The target is the N(2)-fixation sustaining protein CowN from Denitrovibrio acetiphilus.

Target sequence: MCNCKKNIKVDESYVSFKDIDCFENACLVIDNLLRILKEPKNTNAYWEKFIEKIPEAYYTRDSKKDPSEALLYLVCSCTSNIMELFEEIDDEEAIDAMSKCEQECC

Starting antibody Fv, numbered sequentially along each chain: VH: QVQLVQSGAEVKKPGASVKVSCKASGYLFKMGLMEWVRQAPRQGLEWMGEIWVLHGTTRLNQKFKDRVTMTRDTSTSTVYMELSSLRSEDTAVYYCARGYPSKPMEYWGQGTLVTVSS VL: DIVMTQTPLSLSVTPGQPASISCRSSQSLVDKNGFNLLYWYLHKPGQPPQLLIYEASRRESGVPDRFSGSGSGTDFTLKISRVEAEDVGVYYCMQGRELPFTFGGGTKVEIK

Backbone model:
Amino acid sequence: MCNCKKNIKVDESYVSFKDIDCFENACLVIDNLLRILKEPKNTNAYWEKFIEKIPEAYYTRDSKKDPSEALLYLVCSCTSNIMELFEEIDDEEAIDAMSKCEQECC
Amino acid sequence: QVQLVQSGAEVKKPGASVKVSCKASGYLFKMGLMEWVRQAPRQGLEWMGEIWVLHGTTRLNQKFKDRVTMTRDTSTSTVYMELSSLRSEDTAVYYCARGYPSKPMEYWGQGTLVTVSS
Amino acid sequence: DIVMTQTPLSLSVTPGQPASISCRSSQSLVDKNGFNLLYWYLHKPGQPPQLLIYEASRRESGVPDRFSGSGSGTDFTLKISRVEAEDVGVYYCMQGRELPFTFGGGTKVEIK
């Protein structure tokens, strides 16, 4: 359990040694976004337009179908709007996904 | 809220085709994937394929090869599955189900019984 | 194709007692982000299947907390802490790790 609490000493989760996969990081952000947007109260005309920009590669989970990295570019160019939504909903899993993608890949 | 309403039961002869419709409401139709799953009498569930509703791109179970076609009509919020060259073993209840890559088949239609008999 | 093996084939349970269903996959269901792409569905008589658990352990909205999923890699379990009459039906696990998506053979749960 992490304690803010103890002279700013924070226990980190066990860290596995994995390569950064920016396509998958972006996919995880979109996974969380779509989960949130299924509730009509969380969507609007902006998000309807956003959804239309999601590349085919996300739906097939095949990074080879996204050679221009359009998925990552879409996520990284909209970081503030995505994070604003995630924080307004206070969804920790979604916030963590966007933060990880932004720090590692944007 | 989210509802998927399928077309009614059909009786077909071997060699015919069947086209089952699945009308969606209660969410943004262009968002997500539509899956098709069938269940033959006294058997388990079998995934047939999926369609990315926004663009109409499909990924199909190779078992069905070129016998299955999936399409959509965004103006009516409806997805279609057509199975051709029907055989008696295609007798089953056919379900549409909506989901996402990380959460497939979250909401299901009521099912459509297709009976193939001579 | 990934083969999914469920046990037992059927359970006859006294109301209020626990039930446990096992699901094993022929390959790991872990994705690159560490999530287990294993799903549990309940097919009640006269109704379409309904999603109970996604990503091995996450409960779908509206599913009672007496349902829980656990496991990782190739070995997964669905538990019902206190079986009720409305829990009767056939339970299926499904892998969403690679196409074609494949289901376990099902476990029929009945009330004694």

All structures and binding outcomes here are computed predictions, and none has been measured.

## Variant 1: H:p.Met31Asp

Binder residues carry H: (heavy chain) or L: (light chain), and target residues have no prefix. This edit puts aspartate in place of H:Met31, which rests against Leu34, Leu37, Lys38 and Ile51. Binding-wise, the variant is predicted to be impaired, so the starting design remains the incumbent, the best so far. The complex cannot be modelled with confidence, but burying a charge in this largely hydrophobic patch is probably costly.

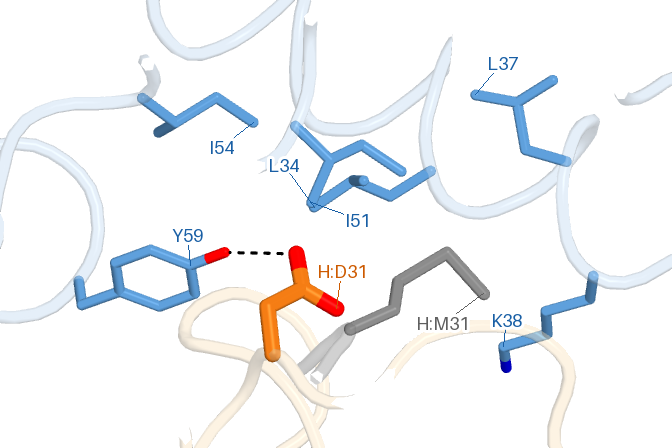
H:p.Met31Asp near Leu34, Leu37, Lys38 and Ile51, with the old side chain gray, the new one orange and target residues blue. Only one of the repeated predictions is pictured each time, with dashes for its possible hydrogen bonds; the text goes by what most predictions agree on, which may be fewer bonds.

## Variant 2: H:p.Arg59Thr

H:Arg59 hydrogen-bonds to the backbone of Tyr59 and Thr60 and leans on Thr60. The threonine form is expected to grip the target less tightly and is set aside. Its placement is uncertain, though threonine is presumably too short to reach that backbone.

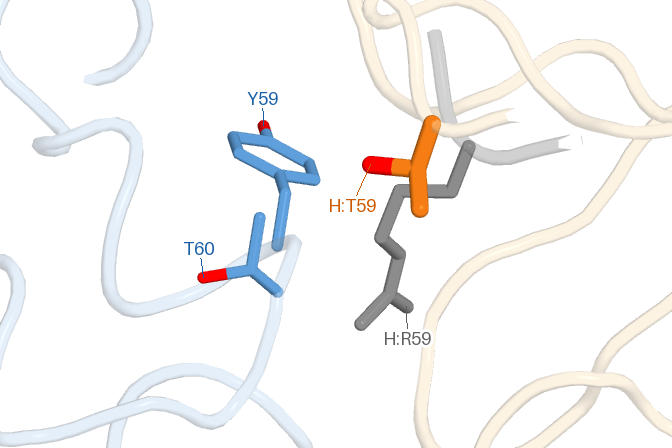
H:p.Arg59Thr beside Tyr59 and Thr60.

## Variant 3: H:p.Gly32Tyr

H:Gly32, in CDR-H1, only grazes Tyr59. Versus the incumbent, the tyrosine variant is predicted to be the stronger binder, and it takes over. The new ring lies against Lys38, and the backbone of H:Met31 gains a hydrogen bond to Tyr59. Tyrosine may both fill empty space and steady a loop that glycine leaves flexible.

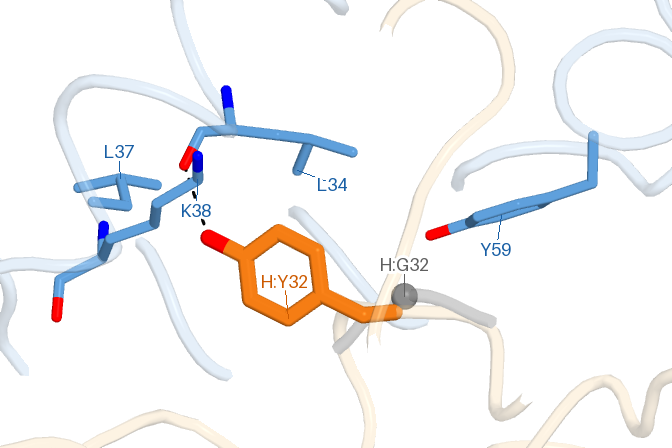
H:p.Gly32Tyr with Leu34, Leu37, Lys38 and Tyr59.

## Variant 4: H:p.Trp52Ile + H:p.Glu106Asp

H:Trp52 covers Pro55, Glu56 and Tyr59, while H:Glu106 forms a salt bridge with Lys38. Predicted binding is greatly improved, and both edits are carried forward. H:Ile52 touches only Tyr59, and H:Asp106 keeps the bridge. Meanwhile H:His55 gains contact with Pro55 and hydrogen bonds to the backbone of Ile54 and Glu56. Removing the bulky indole may let this histidine settle in, although neither edit is tested alone.

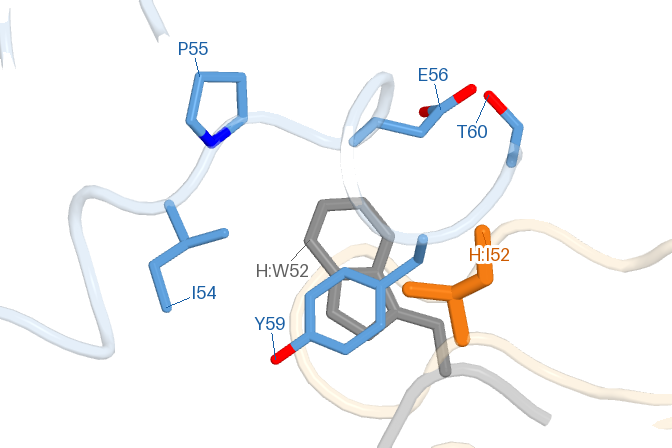
H:p.Trp52Ile beside Ile54, Pro55, Glu56 and Tyr59.

## Variant 5: H:p.Arg59His

In the incumbent, H:Arg59 touches Thr60 and hydrogen-bonds to its backbone. The histidine form is modelled as gripping less tightly and is dropped. It retains the contact but loses the bond. Like the threonine variant, it suggests that this position needs arginine's reach as a hydrogen-bond donor.

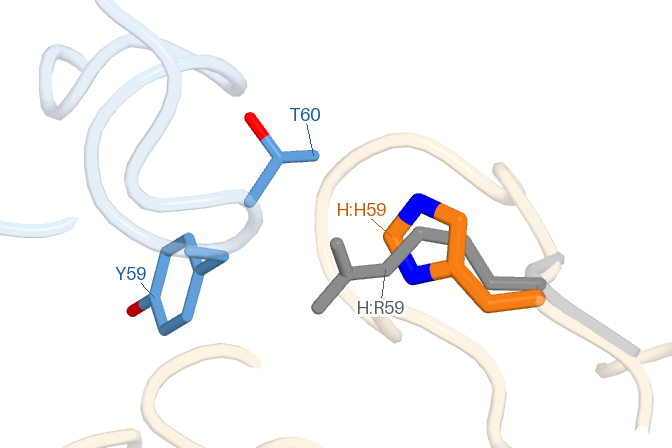
H:p.Arg59His beside Tyr59 and Thr60.

## Variant 6: H:p.Leu28His

H:Leu28 sits against Thr43 and Glu48. Versus the incumbent, which stays, the histidine variant is expected to be the weaker binder. H:His28 meets Ile51 instead, and the bridge from H:Asp106 to Lys38 disappears, as does a close approach of like charges between H:Arg98 and Lys38. The polar ring may shift how the binder sits.

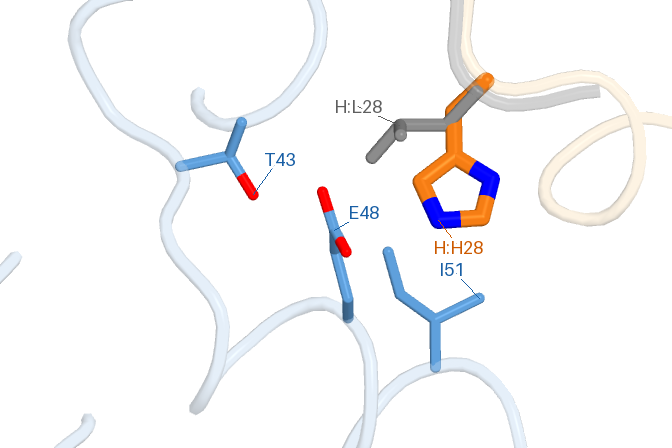
H:p.Leu28His with Thr43, Glu48 and Ile51.

## Variant 7: H:p.Leu54Lys + H:p.Pro101Val

H:Leu54 contacts Glu52, and H:Pro101, in CDR-H3, nestles against Tyr58 and Tyr59. Computed binding is severely impaired, and neither edit is kept. H:Lys54 adds hydrogen bonds to the backbone of Glu52 and Ile54, while H:Val101 touches both tyrosines and Arg61. However, H:His55 loses its bond to Ile54, and H:Met31 its bond to Tyr59. Lysine may compete with the histidine, or losing proline may loosen its loop; the pair cannot tell us which.

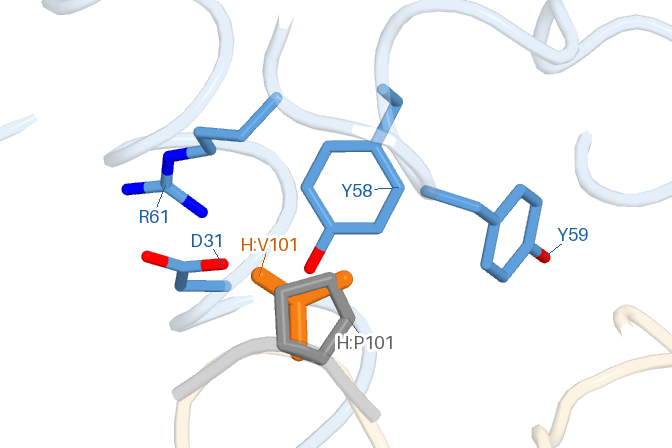
H:p.Pro101Val with Asp31, Tyr58, Tyr59 and Arg61.

## Variant 8: H:p.Met31Thr + H:p.Ile52Lys

H:Met31 lies on Leu34, Leu37 and Ile51, and its backbone bonds to Tyr59, which H:Ile52 also touches. This form is predicted to grip far less tightly and is discarded. No reliable structure emerges to explain why. Both edits make hydrophobic contact residues more polar, so either could contribute.

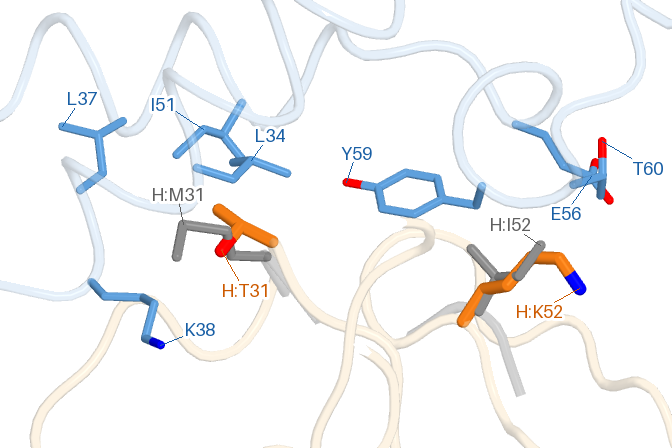
H:p.Met31Thr + H:p.Ile52Lys with Leu34, Leu37, Ile51 and Tyr59.

## Variant 9: H:p.His55Ile

H:His55, in CDR-H2, hydrogen-bonds to the backbone of Ile54 and Glu56 and touches Pro55, Glu56 and Tyr59. Versus the incumbent, the isoleucine variant is a much weaker binder in the prediction and is rejected. Only the contact with Glu56 survives. H:Thr57 also loses its bond to Glu56, and L:Lys32 its salt bridge to Asp21. Isoleucine's side chain cannot hydrogen-bond, so the loop probably loses an anchor.

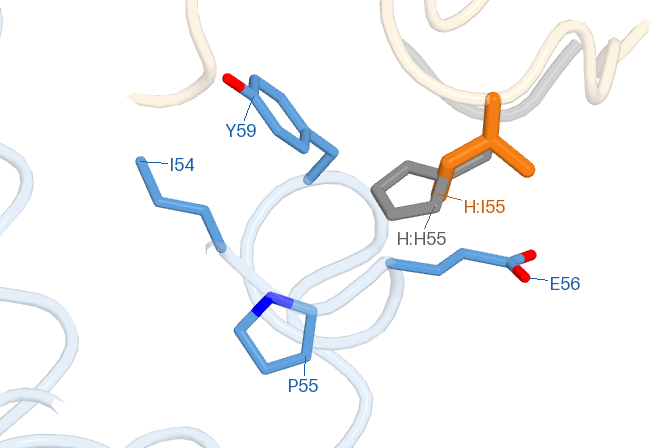
H:p.His55Ile with Ile54, Pro55, Glu56 and Tyr59.

## Variant 10: L:p.Lys32Asp

L:Lys32, in CDR-L1, pairs with Asp21 and rests on Glu24. Binding-wise, the aspartate variant is modelled as impaired, and the incumbent stands. L:Asp32 turns to Asn7, making backbone hydrogen bonds, while H:Asp106 loses its bridge to Lys38. The target's acidic residues likely repel the new negative charge, and a fresh bond from H:Ser102 to Asp31 does not appear to compensate.

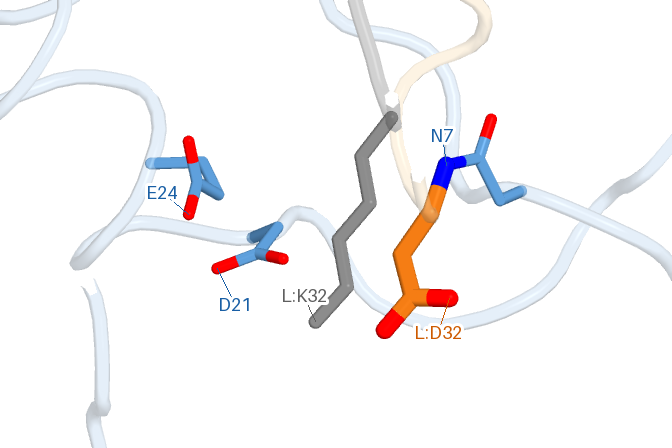
L:p.Lys32Asp with Asn7, Asp21 and Glu24.

## Variant 11: L:p.Phe35Asn

L:Phe35 lies against Leu28. The asparagine form is expected to grip about as tightly, leaving the incumbent in place. L:Asn35 hardly reaches Leu28, which suggests that this hydrophobic contact contributes little.

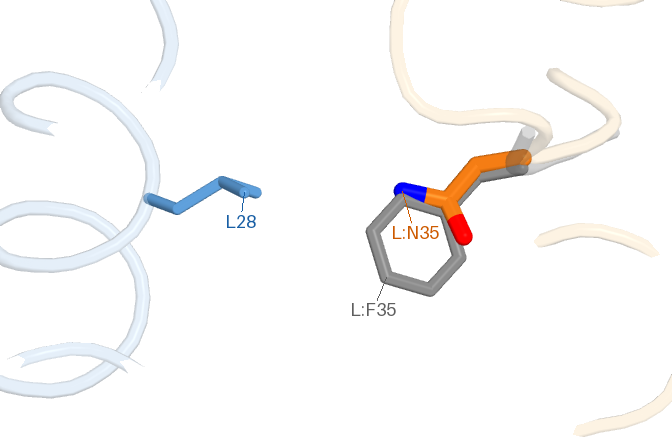
L:p.Phe35Asn beside Leu28.

## Variant 12: L:p.Lys32Asn

Neutral asparagine now replaces L:Lys32, the partner of Asp21 and Glu24. Versus the incumbent, this variant is predicted to bind slightly more weakly and is not kept. It still touches Glu24 but lacks the salt bridge. Read alongside the aspartate variant, removing the positive charge seems to cost less than reversing it.

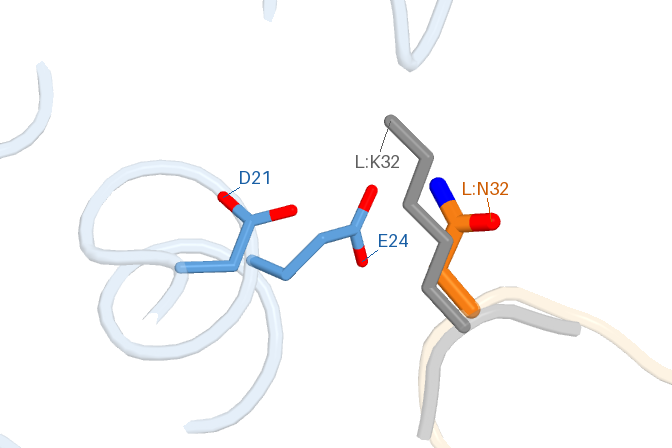
L:p.Lys32Asn with Asp21 and Glu24.

## Variant 13: H:p.Leu33Val + L:p.Glu60Trp

H:Leu33 touches Tyr59, and L:Glu60 forms a salt bridge with Lys38. Predicted binding is impaired, so both edits are dropped. Valine still reaches Tyr59, but tryptophan merely brushes Lys38. H:Tyr100 leaves Leu34 and hydrogen-bonds to Lys38. The lost charge pair is a plausible cause, though the smaller valine may share responsibility.

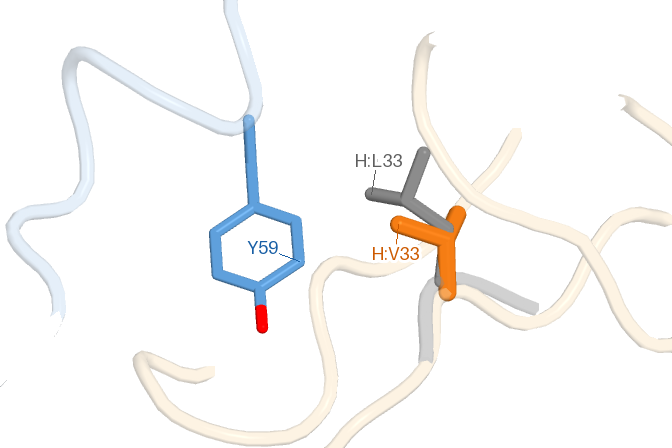
H:p.Leu33Val beside Tyr59.

## Variant 14: H:p.Lys30Val + H:p.Thr57Met

H:Lys30 makes a salt bridge with Glu52, and H:Thr57 hydrogen-bonds to Glu56. This form is computed to grip less tightly and is set aside. Valine only skims Ile51 and Tyr59, while methionine touches Glu56 without bonding. Each edit deprives a target glutamate of a polar partner, so either might explain the decline.

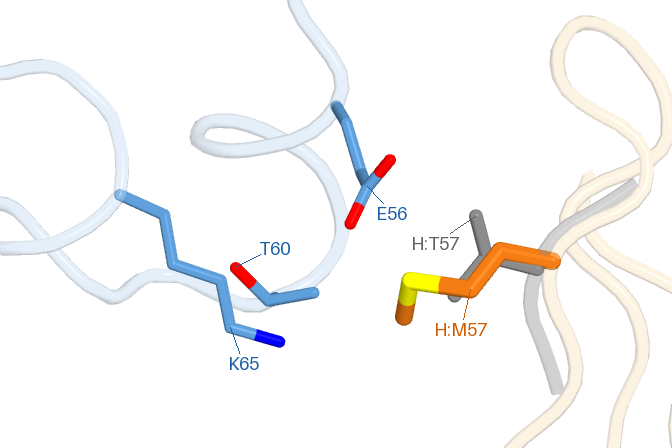
H:p.Thr57Met with Glu56, Thr60 and Lys65.

## Variant 15: H:p.Ser102Asn

H:Ser102, in CDR-H3, contacts Asp31. Versus the incumbent, the asparagine variant is predicted to be about as good a binder, and serine stays. H:Asn102 makes only glancing contact with Asp31 and Arg61, so this side chain probably carries little of the interface.

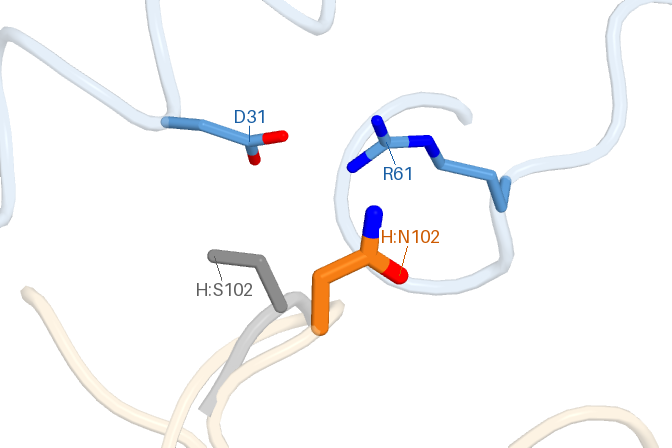
H:p.Ser102Asn with Asp31 and Arg61.

## Variant 16: H:p.Lys30Gly + H:p.His55Phe

H:Lys30 pairs with Glu52, and H:His55 bonds to the backbone of Ile54 and Glu56. Binding-wise, the variant is expected to be severely impaired, and it is rejected. Its modelled position is too uncertain for contacts to be read. Glycine cannot supply the charge and phenylalanine lacks histidine's ring nitrogens, so both may matter.

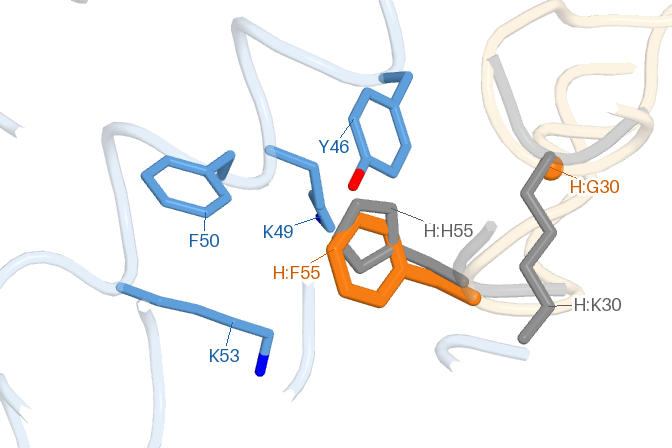
H:p.Lys30Gly + H:p.His55Phe with Tyr46, Lys49, Phe50 and Lys53, the old binder overlaid on the new pose.

## Variant 17: H:p.Tyr100Ile

H:Tyr100, in CDR-H3, rests on Leu34. The isoleucine form is predicted to grip more tightly and becomes the incumbent. H:Ile100 touches Leu34, Arg35 and Lys38, while H:Met31, H:Tyr32 and H:Lys103 also close onto Lys38. The compact, branched side chain probably lets the binder sit more snugly against this helix.

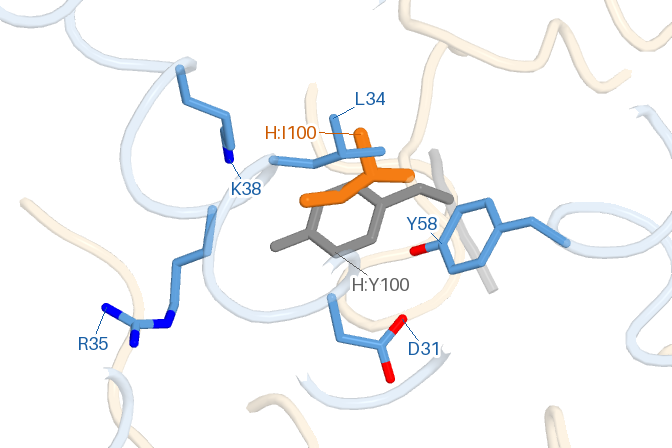
H:p.Tyr100Ile with Leu34, Arg35 and Lys38.

## The final design and what the predictions favor

The best design in the series carries H:p.Gly32Tyr + H:p.Trp52Ile + H:p.Tyr100Ile + H:p.Glu106Asp. Its interface is modelled with confidence, and it is predicted to bind far better than the start.

Final sequence: VH: QVQLVQSGAEVKKPGASVKVSCKASGYLFKMYLMEWVRQAPRQGLEWMGEIIVLHGTTRLNQKFKDRVTMTRDTSTSTVYMELSSLRSEDTAVYYCARGIPSKPMDYWGQGTLVTVSS VL: DIVMTQTPLSLSVTPGQPASISCRSSQSLVDKNGFNLLYWYLHKPGQPPQLLIYEASRRESGVPDRFSGSGSGTDFTLKISRVEAEDVGVYYCMQGRELPFTFGGGTKVEIK

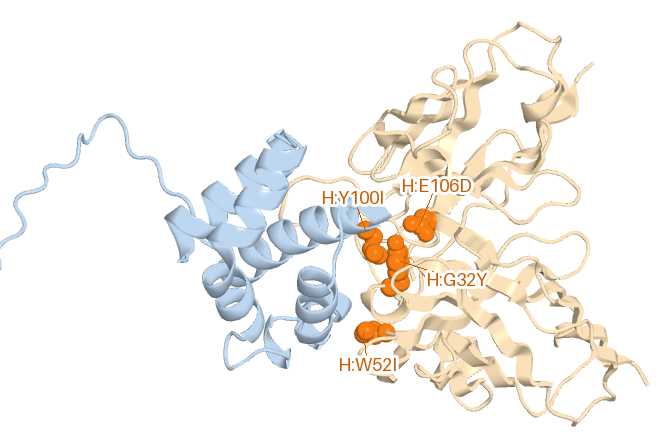
The final complex, with the target pale blue, the binder pale orange and side chains that differ from the start as orange spheres.

The predictions favor a hydrophobic center supplied by the heavy chain. H:Met31 covers Leu34, Leu37 and Ile51, while compact H:Ile100 and aromatic H:Tyr32 lie against Lys38. H:Ile52 on Tyr59 and H:Asp106 opposite Lys38 are favored as a pair.

Around that center, they favor hydrogen bonds to the target's backbone from H:His55 and the long H:Arg59, along with nonpolar H:Leu28 and positive L:Lys32 near Asp21. Combined edits give more tentative support to H:Lys30 opposite Glu52, H:Thr57 beside Glu56 and L:Glu60 opposite Lys38. L:Phe35 and H:Ser102 each tolerate asparagine.

The predictions argue against putting charge into the hydrophobic patch, placing an acid opposite Asp21 and Glu24, shortening H:Arg59, or exchanging H:His55 for a side chain that cannot hydrogen-bond.